Q: What is the target, and where does the antibody Fv sit on it?

The target sequence is: MKAEILARKPPITATPDMRIKDVAKIMAERKIGLVVIVEKNQPDVAIGVVSERDVVRAVANNVDLNLPVKEIMSSPVITVEGEEPIWNVAKIMREHNIRHVVVTNKGKLYGVISIRDLVAEESVLKSLIEYGIPEEHRPSAD

The starting Fv is: VH: EVTLKESGPALVKPTQTLTLTCTFSGFSSSFSDISAGWIRQPPGKALEWLANILGNRRKFYNPSLKNRLTISKDTSKNQVVLTMTNMDPVDTATYYCARSVNMIFNVWGQGTMVTVSS VL: DIQMTQSPSSLSASVGDRVTITCLASEDIYNDLAWYQQKPGKAPKLLIYAAKILQSGVPSRFSGSGSGTDYTLTISSLQPEDFATYYCQQYYDDPPTFGGGTKVEIK

Computed backbone of the complex, before any changes:
């Protein structure tokens, strides 16, 4: 399955100047774990992401939640193109220790895949084991 | 252990709307996370994919059927529902529902024969 | 749409024969290929996914191979219960598409 088939679209977005607390409210009301940060005039260009983990960390560190969300967003954004098979998405999540990946189509923001989407697709994990590149098979640098 | 059963009208007239339900039982995960699809087979012919609904609620339809299809989930009844408008005698087929994983159809219902005639 | 060309359309073989069915995709599908068995009057049954991974409960005489656009289902020693029609299906791109089927008849 291509990443674009599994991806949830449209992604839920916010602008970098929105308050952290307002983005957290969007997450709670929409029941989502990731918000993509875009400039108002460039809605197809992801400049950052904010996860539930980022908000929890901000609260734990006593960050003023009236500050702009750009203060806590993750950048640069980790993306995959929509034509990538979803077993490669699982590999990227593991390699970067992330639970969400932003999907692009020809570099333009398309959607989001969560780790929860992949867990429901057991065959993806088996395909990754079968067709993934094991660490022991990398070319030797020696 | 997951089982699927199709139900709906076995005979419809041309131009009528077909509604098929697929009832799920024996699943170990939440029904809201289950992905499912519909596939039909005209007598003596190959399988034809109709529609899928993913666990994340994204919906996909066979483009050749010109927006005649609607797929939905009824989580209160553990059902996946297919609606197909403007039925024609060429739509006469066995209709299967199937549980899908990665758009692989790993568990199938027994199928229901739908006949379209005056 | 990715077209799946399946060959042969039918074959006859004896019990114990090695049977090979081919499936050709119109473009690369990155091993996102499934094989199904369908007996007369029954629903299809998944045999293989990811080109070569056997579904649970499928006998080891069934195997899948191939990559890119060219895929093969092999039955190493045909049994009487293997009389059926076999379908390949790609699940890489939307829409998912099936091959035309291969009817296997036992002499």

A: The target is a histidine kinase from Thermoproteaceae, possibly just one domain of it. The site spans its N-terminal stretch from Met1 to Lys9, a patch around Pro85, and a mostly helical run from Ala120 to Tyr131. All complexes here are modeled, so every contact and outcome is a prediction, not a measurement.

Binder residues are marked HC for heavy chain or LC for light chain, and unmarked residues are the target's. Numbering is sequential along each chain.

Q: How does LC Y49F/Y91F compare with the start?

A: It ranks about level, so the start remains the baseline. In the framework, LC Tyr49 rests against Ser123 and Lys126 and hydrogen-bonds to the latter, whereas LC Phe49 has no lasting contact. In CDR-L3, LC Phe91 keeps the backbone hydrogen bond to Met1, which needs no hydroxyl. The pose also shifts, and the contacts don't explain why the losses carry no clear cost.

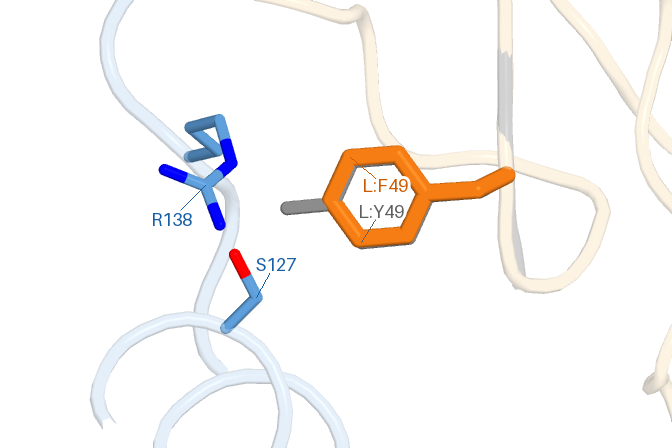
LC Y49F near Ser127 and Arg138, with the old binder laid onto the new pose, the old side chain in gray, the new one in orange and target residues in blue. Each close-up shows one of several predicted models, with close polar atoms joined by dashes; the text counts only contacts that most of the models share.

Q: What about LC D93Q?

A: This edit is expected to hurt. LC Asp93 in CDR-L3 forms a salt bridge with Lys2, although it also lies near the like-charged Glu4. A neutral glutamine cannot form that bridge, which may be the cost, but the candidate's pose is too uncertain to show its contacts.

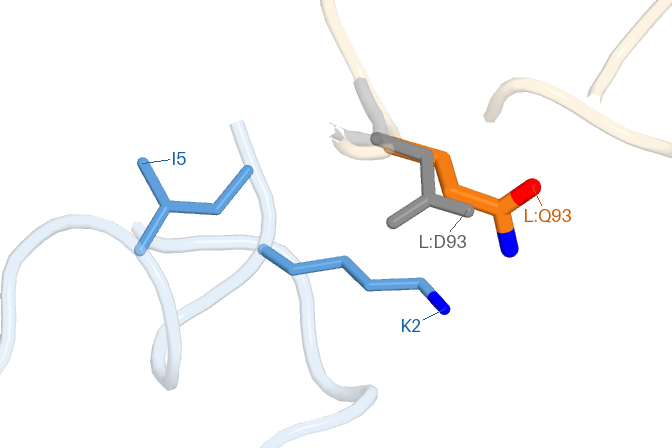
LC D93Q beside Lys2 and Ile5.

Q: How does HC V101E fare?

A: It ranks higher and becomes the baseline. HC Val101 in CDR-H3 leans on Glu121, while HC Glu101 only grazes Glu121, Glu122 and Ser123. A polar side chain may suit this polar spot better, but such light contacts leave the gain unexplained, especially beside two target acids.

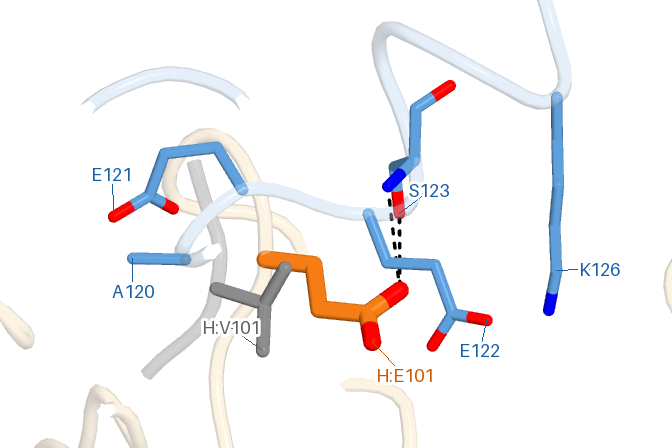
HC V101E with Glu121, Glu122 and Ser123.

Q: And HC R58Y/E101Q on that baseline?

A: The ranking hardly moves, and neither edit is kept. In CDR-H2, HC Arg58 hydrogen-bonds to the backbone of Ile5 and Ala7, and HC Tyr58 retains only the Ala7 bond. HC Gln101 skims the same residues as the glutamate. Elsewhere, HC Arg57 gains a salt bridge to Asp117 while HC Ser35 loses its hydrogen bond to Glu121, so gains and losses may cancel.

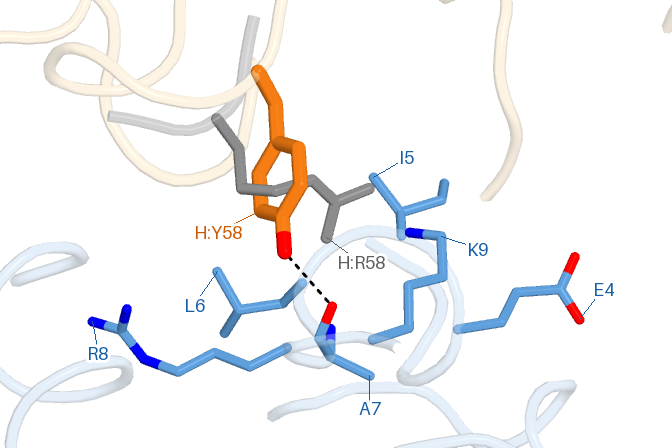
HC R58Y along the target stretch from Glu4 to Lys9.

Q: What does HC D33K/E101D do?

A: It performs on a par with the baseline, which stays. The charge reversal in CDR-H1 removes the salt bridge from HC Asp33 to Arg116, and the lysine finds no regular partner. The shorter HC Asp101 hydrogen-bonds to the backbone of Glu122 and Ser123 and to the Ser123 side chain, though it brings its charge close to Glu121 and Glu122. One edit may offset the other, but neither appears alone.

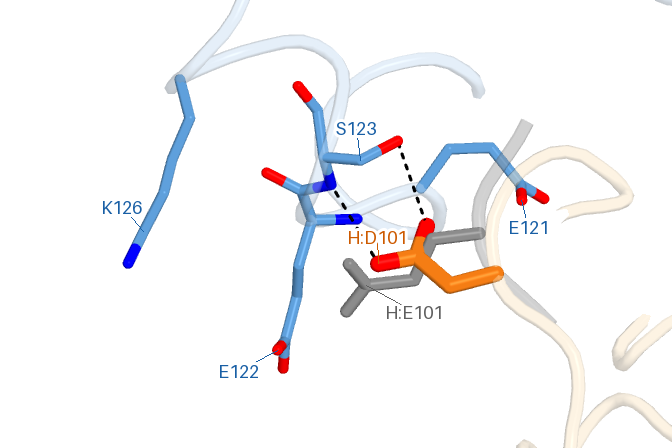
HC E101D with Glu121, Glu122, Ser123 and Lys126.

Q: What happens with HC S35K/LC Y49H?

A: This candidate outperforms the baseline in silico, and both edits carry forward. HC Ser35 in CDR-H1 offers Glu121 a hydrogen bond, whereas HC Lys35 forms a salt bridge with it and reaches the Ala120 backbone. LC Tyr49 has no stable contact in the baseline, and LC His49 just brushes Ser123 and Lys126. HC Glu101 also gains a bond to the Glu122 backbone. A positive charge among these acids is a plausible reason for the gain, though the histidine's share cannot be separated.

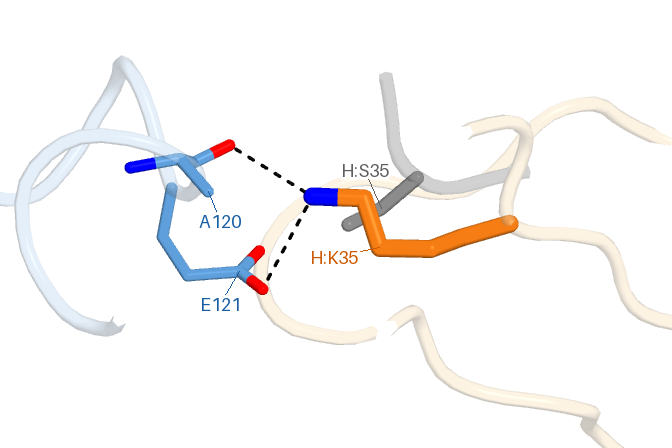
HC S35K beside Ala120 and Glu121.

Q: Where does HC I104L land?

A: It ranks lower and is dropped. Isoleucine and leucine at this CDR-H3 position both make only glancing contact with Ser123, so direct contacts say little. Nearby, HC Glu101 loses its hydrogen bond to the Ser123 side chain while HC Asn102 gains contact with Met1, suggesting that the altered branching nudges the loop.

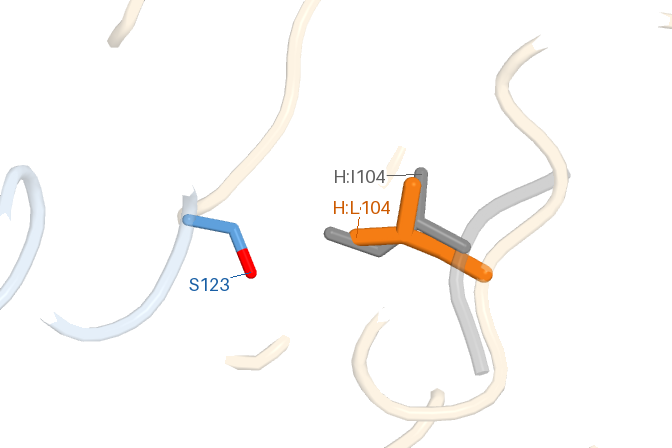
HC I104L near Ser123.

Q: How about LC Y91F/Y92W?

A: It underperforms in silico by a wide margin, so both tyrosines stay. LC Tyr92 lies against Lys2 and Pro85 and hydrogen-bonds to the Glu83 backbone. LC Trp92 keeps that packing and a backbone bond with Lys2, and adds contact with Met1, but loses the Glu83 bond. LC Phe91 gives up the backbone bond to Met1, and HC Glu101 lets go of Ser123. Since LC Y91F also occurs in a level-ranking candidate, the bulky tryptophan is the likelier cause, although the backgrounds differ.

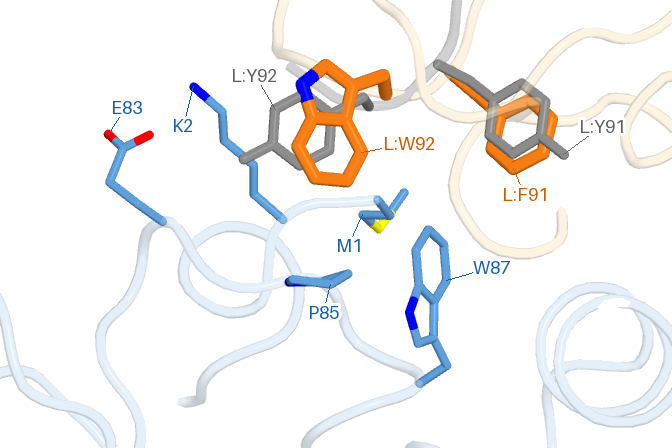
LC Y91F/Y92W with Met1, Lys2, Glu83, Pro85 and Trp87.

Q: What is the prediction for LC D93E?

A: A lower rank, leaving the aspartate in place. LC Glu93 preserves the packing and salt bridge with Lys2 and even avoids the close approach to Glu4. The contacts don't account for the drop, but keeping the charge is apparently not enough here.

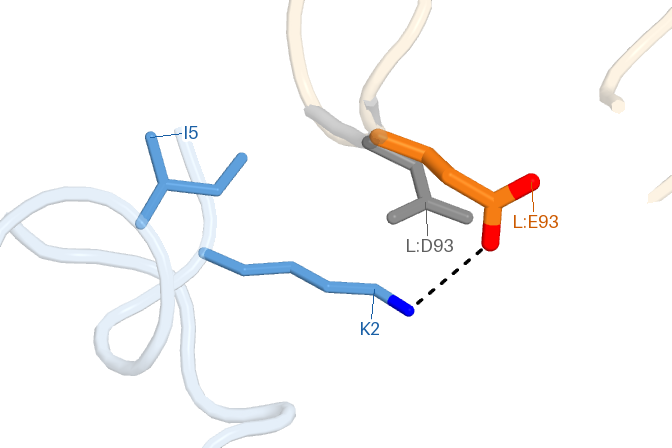
LC D93E beside Lys2 and Ile5.

Q: And for HC L54I?

A: It is expected to hurt and is not kept. HC Leu54 in CDR-H2 only grazes Ile5, and HC Ile54 has no persistent contact. Its neighbors change more: HC Asn56 loses its bond to the Leu6 backbone, and HC Arg58 trades the Glu4 backbone for that of Leu6. Branching closer to the main chain may disturb how this loop presents its hydrogen bonds.

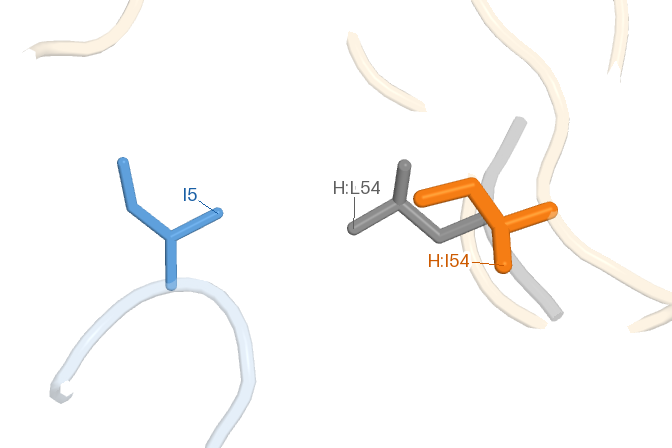
HC L54I near Ile5.

Q: How does HC N102I/LC D94L compare?

A: The pair is expected to help, and it joins the baseline. HC Asn102 in CDR-H3 hydrogen-bonds to Ser123. HC Ile102 gives that up but nestles against Met1, Glu121 and Val124, while its backbone still bonds to Glu121. In CDR-L3, LC Leu94 meets Ile5 as the aspartate does, now without a charge against that nonpolar side chain. HC Asn56 also gains bonds to the Ile5 and Ala7 backbone. Better hydrophobic matching is a reasonable reading, with the credit undivided between the edits.

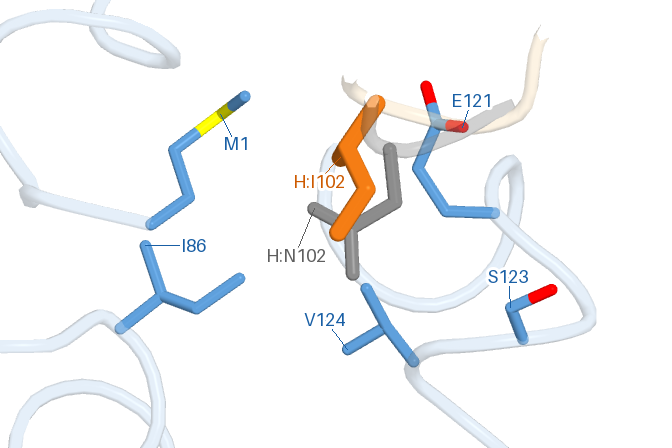
HC N102I among Met1, Ile86, Glu121, Ser123 and Val124.

Q: What does LC I53Q do?

A: It underperforms in silico, so the isoleucine remains. LC Ile53 in CDR-L2 lies along the target helix across Lys126, Ser127 and Glu130, whereas LC Gln53 meets only Lys126. Even charged residues have nonpolar stems, and isoleucine probably covers them better.

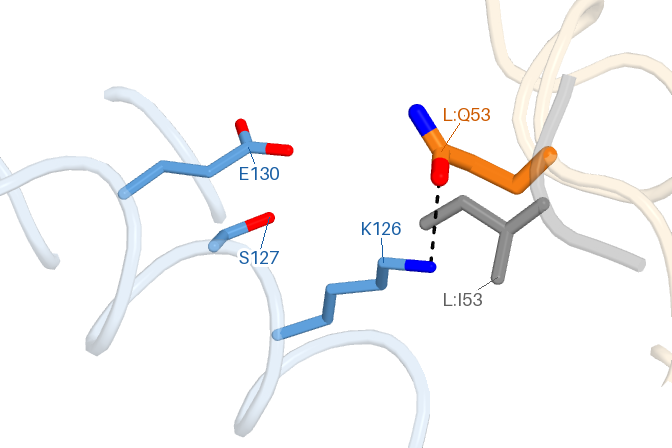
LC I53Q with Lys126, Ser127 and Glu130.

Q: What about HC G55A/LC L94S?

A: It is roughly a tie, and the baseline stands. HC Gly55 in CDR-H2 brushes Arg8 and Glu121, and HC Ala55 only Glu121. LC Ser94 has much less contact with Ile5 than the leucine does. That packing may therefore be dispensable, unless the alanine compensates.

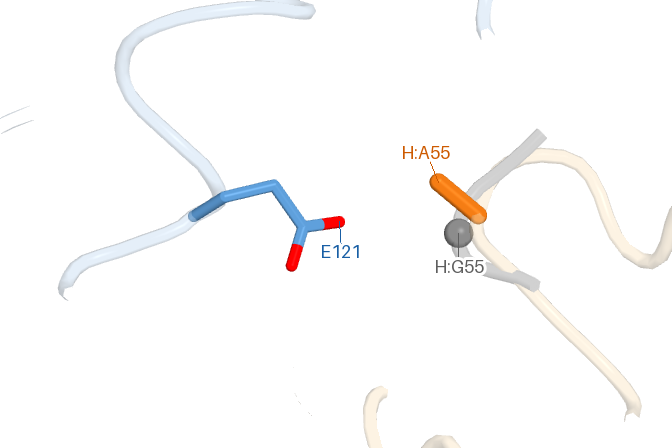
HC G55A near Glu121.

Q: How does LC Y91L/Y92M fare?

A: This candidate ranks lower and is set aside. LC Leu91 makes a backbone bond to Met1, which LC Tyr91 only skims in this baseline. LC Met92 retains the packing on Met1, Lys2 and Pro85 but has no hydroxyl for the Glu83 backbone. HC Asn56 also loses its bonds to the backbone from Ile5 to Ala7. Either loss could contribute.

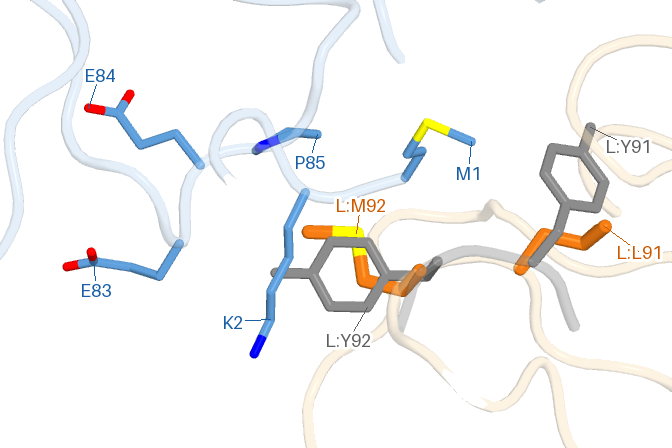
LC Y91L/Y92M with Met1, Lys2, Glu83 and Pro85.

Q: Which design ranks highest overall?

A: The one carrying HC S35K/V101E/N102I and LC Y49H/D94L. It ranks far higher than the start, and its interface is predicted with confidence.

Its sequence is: VH: EVTLKESGPALVKPTQTLTLTCTFSGFSSSFSDIKAGWIRQPPGKALEWLANILGNRRKFYNPSLKNRLTISKDTSKNQVVLTMTNMDPVDTATYYCARSEIMIFNVWGQGTMVTVSS VL: DIQMTQSPSSLSASVGDRVTITCLASEDIYNDLAWYQQKPGKAPKLLIHAAKILQSGVPSRFSGSGSGTDYTLTISSLQPEDFATYYCQQYYDLPPTFGGGTKVEIK

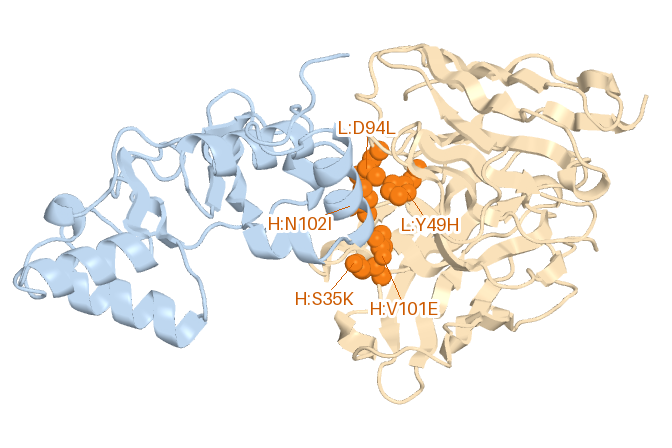
The whole final complex, with the target in pale blue, the binder in pale orange and side chains that differ from the start as orange spheres.

Q: What does this target want from a binder?

A: Around the acidic Glu121, the predictions favor a positive partner, HC Lys35, and a nonpolar HC Ile102 reaching Met1 and Val124, though each arrives with a second edit. At HC position 101 they prefer glutamate to valine, and in the final model it hydrogen-bonds to Glu122 and Ser123. Glutamine and aspartate appear tolerable there within paired edits.

Along the N-terminal stretch, they favor HC Asn56 and HC Arg58 bonding to the target backbone, LC Asp93 pairing with Lys2, and LC Tyr92 combining ring packing with a bond to Glu83. HC Phe60 and LC Leu94 cover Ile5, although the leucine seems replaceable. On the helix, they favor hydrophobic LC Ile53 beside the salt bridge from LC Lys52 to Glu130.

The predictions argue against replacing the LC Tyr91 and LC Tyr92 pair with side chains lacking hydroxyls, putting glutamine at LC position 53, or neutralizing or lengthening LC Asp93. Even exchanging leucine and isoleucine at HC positions 54 and 104 is expected to hurt, perhaps because these residues shape the loops that do the touching.